Designing a minibinder against a Proteinivorax phosphoesterase

The target was a phosphoesterase from Proteinivorax: MSTKIIVLSDTHGDKRFLKEAVHLLKGKDLLIHLGDNYDDFLWLVNQTNIKGYAVKGNCDPYSNANEVEVIQIEGIKIMLTHGHNYGVKSGLLNLLYCGLEKDADIVLFGHTHVNHKEVSQEVTLLNPGSPVLPRGGTSSYGIITVDGRDFSCEIKK

The binder began as this sequence: QLLSNASESLFEFVYERFPDIISAFIENFLGRIPAGWFESEEGREALADYRDDLADGYKEEMSEEEYNELKSLSAEEFLELLLAVYIKIKAEQ

Predicted starting complex, target first:
Amino acid sequence: MSTKIIVLSDTHGDKRFLKEAVHLLKGKDLLIHLGDNYDDFLWLVNQTNIKGYAVKGNCDPYSNANEVEVIQIEGIKIMLTHGHNYGVKSGLLNLLYCGLEKDADIVLFGHTHVNHKEVSQEVTLLNPGSPVLPRGGTSSYGIITVDGRDFSCEIKK
Amino acid sequence: QLLSNASESLFEFVYERFPDIISAFIENFLGRIPAGWFESEEGREALADYRDDLADGYKEEMSEEEYNELKSLSAEEFLELLLAVYIKIKAEQ
Repeated sequence: MSTKIIVLSDTHGDKRFLKEAVHLLKGKDLLIHLGDNYDDFLWLVNQTNIKGYAVKGNCDPYSNANEVEVIQIEGIKIMLTHGHNYGVKSGLLNLLYCGLEKDADIVLFGHTHVNHKEVSQEVTLLNPGSPVLPRGGTSSYGIITVDGRDFSCEIKK
Repeated sequence: QLLSNASESLFEFVYERFPDIISAFIENFLGRIPAGWFESEEGREALADYRDDLADGYKEEMSEEEYNELKSLSAEEFLELLLAVYIKIKAEQ
């Protein structure tokens, strides 16, 4: 049995996408939302009762959510951040160091609206992009599949 | 665009391409944040980031002049543009 996670970020209150996302959540075990906006996560949970985790973004000042979360899914440690506090628009080095300090297997980030996946020093850095406001590219979201200590990450378009 | 000094070209581009997202952005904050938040350092940074996300996300759909103008707006000028666009959107509903 594997755990199937959908990862959303930078949904910016787009009601058309959020209604479509209700259908994307079918067959998924967990929702992760990386902020902008945290209320989009709350709405999706209310509509579907899916379990999930979320952090707030730079456009979520009204939220009491944490800016960083570290979670454990089966044998995999995942760090969640929107990324705005780590300078991710200028490079990923600070984010990588934070992931290494937390012993994370995966670091999820958003903010740039550019989907991205790379592995550095055995840390997988994944940005799902934005399904509604992609920067210079295609609308996207992420899927993580966890099976014990094995995992895969993919960007879906 | 009575509230904004942005060019008519930029105003019309934003109004035509971003109406749902602009409405959602403004409406997410109405009645939900402390007074003066947009004037704070944190609020100005959030506005500048949102401005840059819109500009860079749609760079290939705007003229170089529109892109450069949008990127050059201060946080306050950008908020004024968004409010002007929002008012036009609501007046036409």

Every structure and every verdict on binding below was computed rather than measured.

Round 1 made two changes to the binder, p.Asp20Gln and p.Asp53Gln. Asp20, in helix 1, only grazed target Arg16, whereas Asp53, in helix 2, formed salt bridges with target Lys89 and Arg135 and hydrogen-bonded to target His113. In the prediction, the variant looked like a far worse binder than the starting design, which remained the parent sequence. No reliable complex emerged. Losing the charge between two basic residues was the likelier cause, although neither change was tested alone.

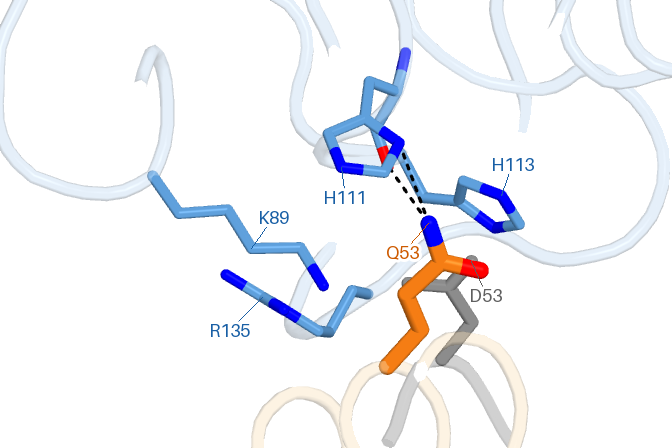
The p.Asp53Gln change, with the old side chain in gray, the new one in orange, and target Lys89, His111, His113 and Arg135 in blue. Each close-up shows one of several predicted models, with close polar atoms joined by dashes; some don't hold up in repeat predictions, and the text doesn't count them.

Round 2 paired p.Phe29Leu in helix 1 with p.Asp56Tyr in helix 2. Phe29 lay against target Cys59 and Pro61, and Asp56 formed a salt bridge with target Arg135. The changes made the predicted interaction neither appreciably stronger nor weaker, and the parent sequence stayed. Leu29 kept only target Pro61, which binder Ile33 now also reached, while Tyr56 rested on target Arg135. The altered packing may have offset the lost charge pair.

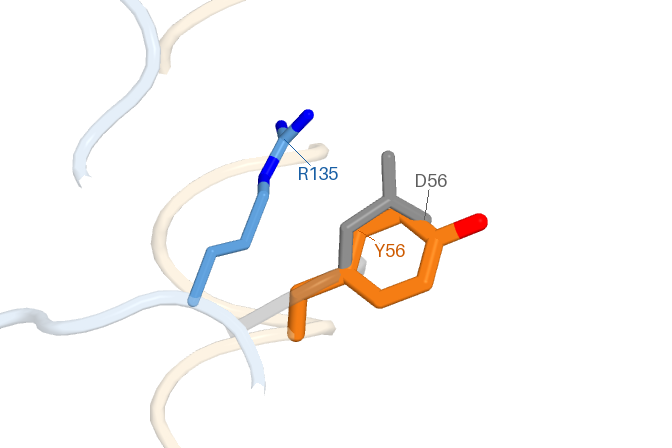
The p.Asp56Tyr change beside target Arg135.

Round 3 combined p.Phe29Met, at the same contact with target Cys59 and Pro61, with p.Gly57Ala in helix 2, where glycine skimmed target Pro134, Arg135 and Gly136. The pair won on predicted binding, and the variant became the parent sequence. Met29 preserved both contacts of the phenylalanine, and Ala57 settled against target Leu133. Alanine adds a nonpolar methyl group and favors a helix more than glycine does, which could explain the gain, though methionine may have contributed.

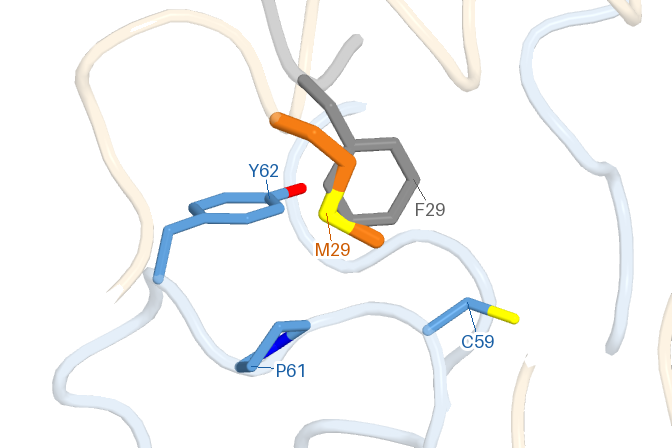
The p.Phe29Met change with target Cys59, Pro61 and Tyr62.

Round 4 introduced p.Pro19Lys and p.Asn28Ser in helix 1 and p.Arg32Asn in the following loop. Pro19 had no steady partner, Asn28 and Arg32 both leaned on target Tyr62, and Arg32 formed a salt bridge with target Asp39. The modelled variant looked like a much poorer binder than the parent sequence and could not be placed with confidence. Shortening both neighbors of target Tyr62 while removing a charge pair probably undermined this side of the interface.

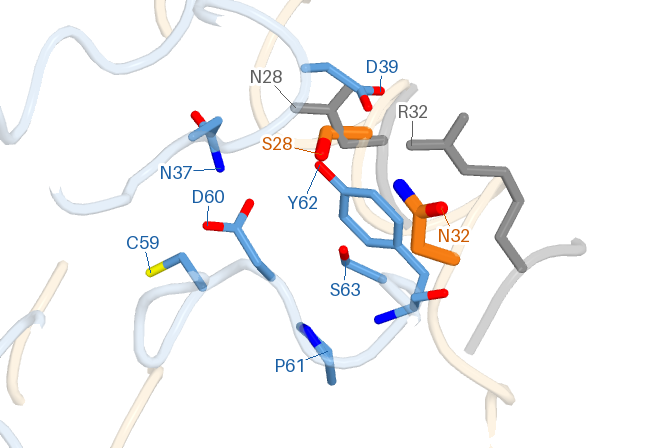
The p.Arg32Asn and p.Asn28Ser changes, laid onto the parent's pose near target Asn37, Asp39 and Tyr62.

Round 5 tried p.Ala24Gly, p.Arg32Asn and p.Ala57Gly. Ala24, in helix 1, sat against target Gly13, Arg32 met target Asp39 and Tyr62, and Ala57 touched target Leu133. Relative to the parent sequence, the changes weakened the predicted interaction. Asn32 offered target Asp39 a hydrogen bond in place of the salt bridge, both glycines made only faint contact, and binder Met29 lost target Pro61. New loop contacts with target Pro61 and Tyr62 apparently did not compensate.

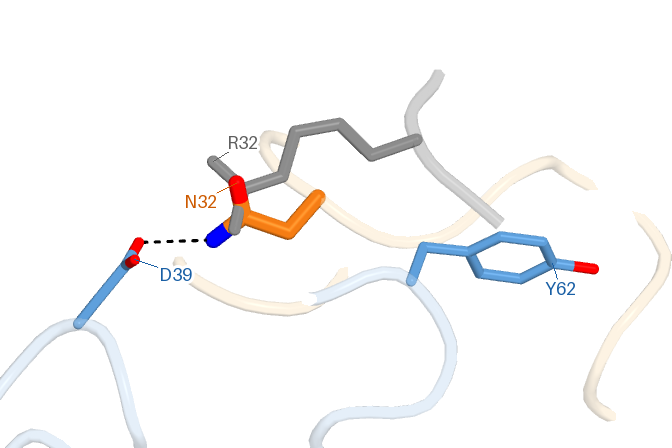
The p.Arg32Asn change with target Asp39 and Tyr62.

Round 6 joined p.Asn28Phe to p.Trp37Val. Asn28 rested on target Tyr62, and Trp37, in the binder's loop, on target Pro61. Against the parent sequence, the pair was predicted to lose heavily on binding. No dependable arrangement was found. Valine may have been too short to cover the proline, or phenylalanine too bulky for position 28.

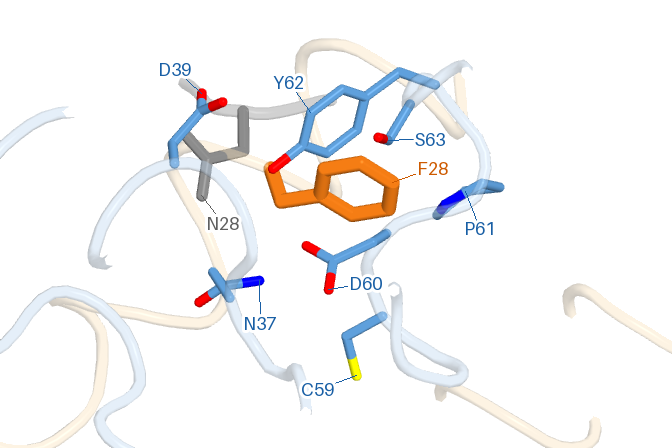
The p.Asn28Phe change, laid onto the parent's pose near target Asn37, Cys59 and Tyr62.

Round 7 brought together p.Asn28Arg, p.Ala46Asn and p.Asp49Glu. Asn28 contacted target Tyr62. In helix 2, Ala46 brushed target Asn58, while Asp49 paired with target Lys89 and lay against target His111. The variant looked like a worse binder than the parent sequence in the prediction. Arg28 hydrogen-bonded to target Asn37 and the Cys59 backbone, Asn46 did so to target Asn58, and Glu49 kept the salt bridge. However, positions 28 and 32 lost their packing on target Tyr62, Met29 on target Pro61, and position 49 on target His111. Hydrogen bonds must repay the cost of displacing water, and these perhaps could not also replace that packing.

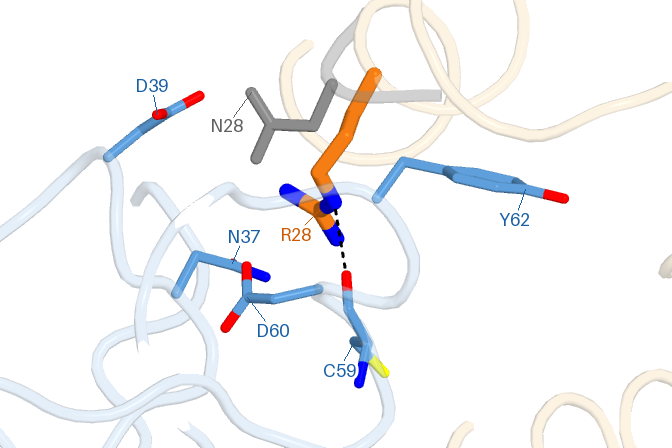
The p.Asn28Arg change near target Asn37, Cys59 and Tyr62.

Round 8 applied p.Asn28Met and p.Trp37Phe to residues that touched target Tyr62 and Pro61, respectively. The computed interaction became far weaker than that of the parent sequence, with no trustworthy complex. Together with round 6, this suggested that Asn28, Trp37 or both were hard to replace, even when position 37 stayed aromatic.

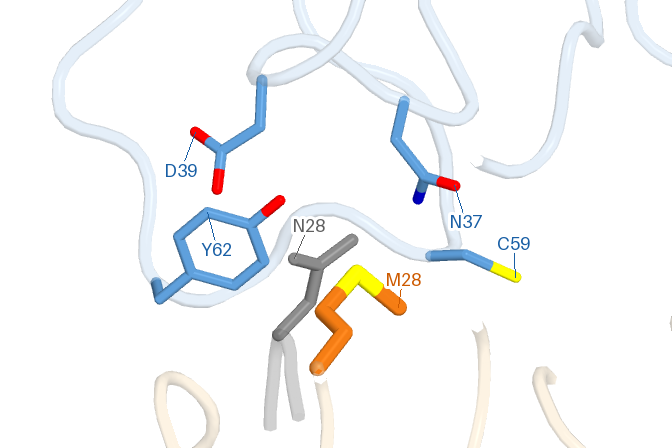
The p.Asn28Met change with target Asn37, Asp39, Cys59 and Tyr62.

Round 9 altered helix 2 with p.Ala46Gly, p.Leu54Arg and p.Asp56Phe. Ala46 scarcely reached target Asn58, Leu54 nestled against target Leu133, and Asp56 paired with target Arg135. The set was expected to lose to the parent sequence on binding by a wide margin, and its placement was uncertain. Plausible causes were a charge facing a nonpolar leucine, a missing salt bridge and a helix loosened by glycine.

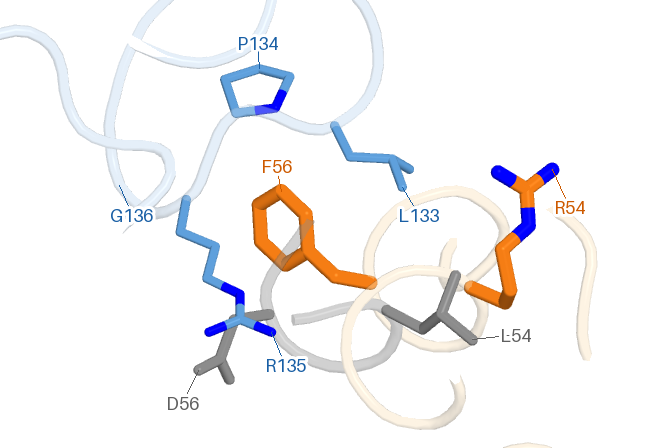
The p.Asp56Phe and p.Leu54Arg changes with target Leu133, Pro134, Arg135 and Gly136.

Round 10 made the loop changes p.Arg32Gln and p.Ile33Val. Arg32 engaged target Asp39 and Tyr62, while Ile33 now only grazed target Pro61 and Tyr62. As modelled, the variant looked like a poorer binder than the parent sequence. Gln32 stayed on target Tyr62 without the salt bridge, and Val33 remained marginal, so the lost positive charge was the likelier explanation.

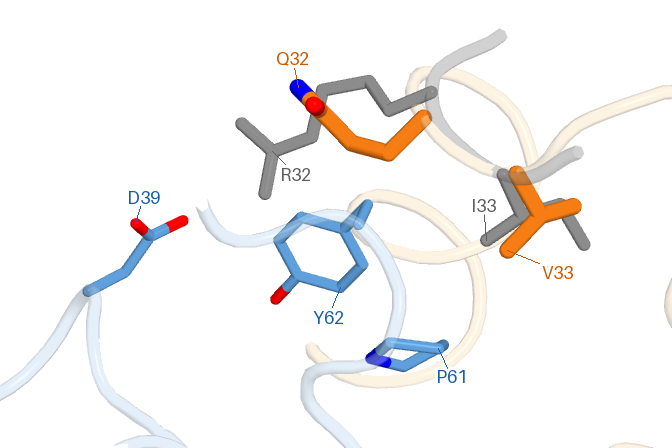
The p.Arg32Gln and p.Ile33Val changes with target Asp39, Pro61 and Tyr62.

Round 11 combined p.Ile21Trp in helix 1 with p.Tyr50Asn in helix 2. Ile21 touched target Asp14 and Leu133, and Tyr50 lay on target His12. Relative to the parent sequence, the changes made the predicted interaction much weaker. No convincing complex remained to inspect. Tryptophan may have crowded its site, or the small, polar asparagine may have left a gap.

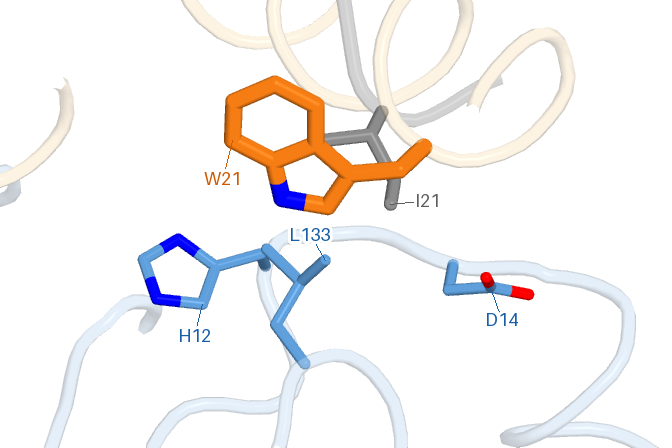
The p.Ile21Trp change with target His12, Asp14 and Leu133.

Round 12 tested p.Met29Pro and p.Asp56Glu. Met29 covered target Cys59 and Pro61, and Asp56 paired with target Arg135. The variant lost badly to the parent sequence on predicted binding and could not be reliably positioned. Because glutamate preserved the charge, suspicion fell mainly on proline, which lacks a backbone amide hydrogen and could have distorted helix 1.

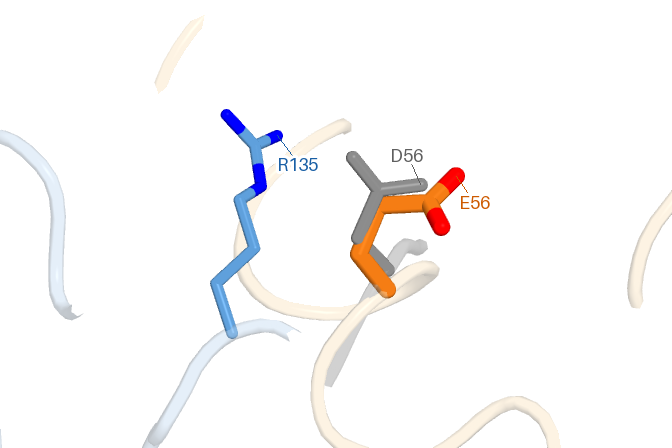
The p.Asp56Glu change beside target Arg135.

Round 13 paired p.Trp37Glu with p.Asp56Tyr, replacing the ring on target Pro61 and the acid beside target Arg135. The variant was predicted to be a worse binder than the parent sequence. Tyr56 still lay on the arginine, but Glu37 found no steady partner. Binder Arg32 lost its salt bridge, and binder Ala24 and Tyr50 lost their packing. Since Tyr56 had been tolerated in round 2, albeit in another background, removing tryptophan was probably the greater cost.

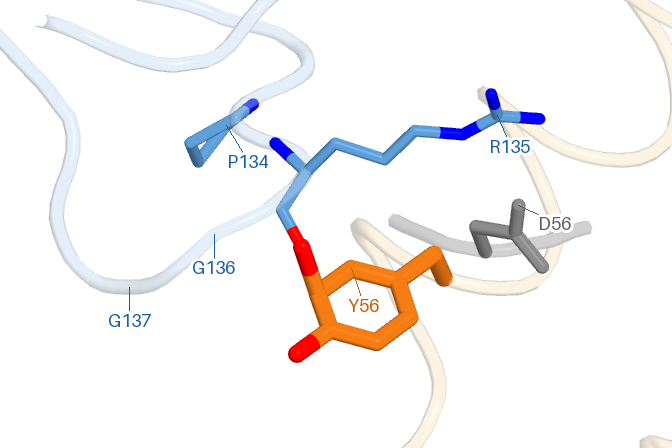
The p.Asp56Tyr change with target Pro134, Arg135, Gly136 and Gly137.

Round 14 repeated p.Arg32Asn and p.Ala57Gly, this time keeping Ala24. Arg32 had met target Asp39 and Tyr62, and Ala57 target Leu133. The modelled interaction was far weaker than that of the parent sequence. As in round 5, Asn32 only hydrogen-bonded to target Asp39, Gly57 missed target Leu133 and Met29 lost target Pro61, all likely costs. The contacts did not explain why the drop was larger here.

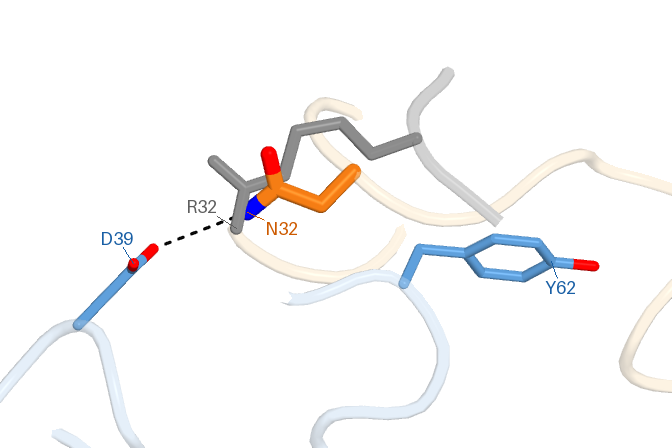
The p.Arg32Asn change beside target Asp39 and Tyr62.

Round 15 introduced p.Ala46Ser and p.Asp49Tyr. Ala46 lightly touched target Asn58, and Asp49 engaged target Lys89 and His111. Against the parent sequence, the pair lost on computed binding. Ser46 hydrogen-bonded to the backbone of target Asn58, and Tyr49 stayed on target His111, but the salt bridge disappeared and was probably worth more than the new bond.

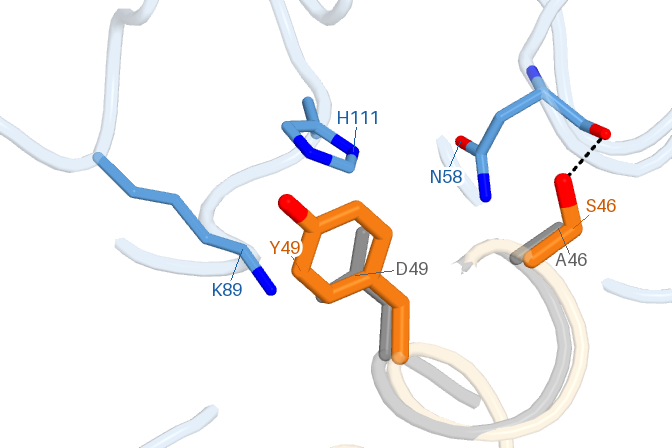
The p.Asp49Tyr and p.Ala46Ser changes with target Asn58, Lys89 and His111.

Round 16 combined p.Ala24Ser, p.Ile33Val and p.Tyr50Leu. Ala24 sat on target Gly13, Ile33 skimmed target Pro61 and Tyr62, and Tyr50 lay against target His12. In the prediction, the variant looked like a far better binder than the parent sequence, which it replaced. Ser24 stayed on target Gly13, Val33 closed onto target Pro61, and Leu50 only brushed target His12 and Leu133. Binder Asp20 and Ile21 gained packing on target Lys15 and His12, respectively, although binder Asp53 lost its bridge to target Lys89. The smaller residue at position 50 may have let helix 1 settle more closely, but no single change could be credited.

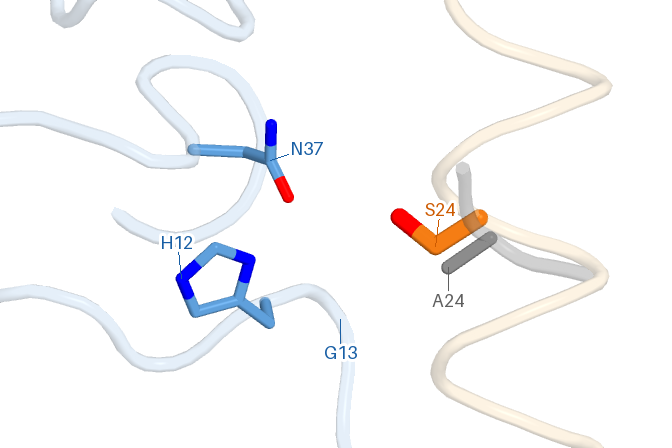
The p.Ala24Ser change with target His12, Gly13 and Asn37.

The best design overall carried p.Ala24Ser, p.Phe29Met, p.Ile33Val, p.Tyr50Leu and p.Gly57Ala: QLLSNASESLFEFVYERFPDIISSFIENMLGRVPAGWFESEEGREALADLRDDLADAYKEEMSEEEYNELKSLSAEEFLELLLAVYIKIKAEQ

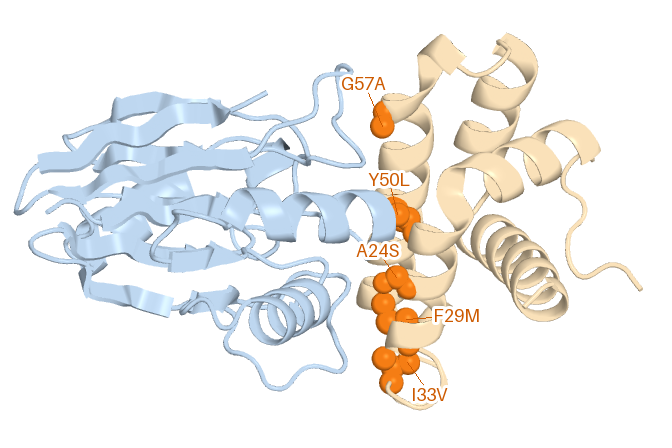
The final complex, with the target in pale blue, the binder in pale orange, and side chains that differ from the start as orange spheres.

The predictions favored a binder that covered two nonpolar patches on the target's loops. Binder Phe25, Met29, Val33 and Trp37 gathered around target Cys59 and Pro61, with binder Asn28 on neighboring target Tyr62. Binder Ile21, Leu54, Ala57 and Tyr58 surrounded target Leu133. Complementary charges completed the interface: arginine at binder position 32 for target Asp39, and aspartates at 49, 53 and 56 for target Lys89 and Arg135, with Asp56 appearing the most replaceable. The best combination also had a small serine at 24 and an aliphatic leucine at 50.

The predictions disfavored variants that neutralized binder positions 32, 49 or 53, replaced Asn28 or Trp37, or put proline or glycine into the contacting helices. Variants with a bulky ring at 21, asparagine at 50 or a charge at 54 also fared poorly. Because changes always came in groups, these preferences remained inferences, but new hydrogen bonds repeatedly failed to make up for lost packing or salt bridges.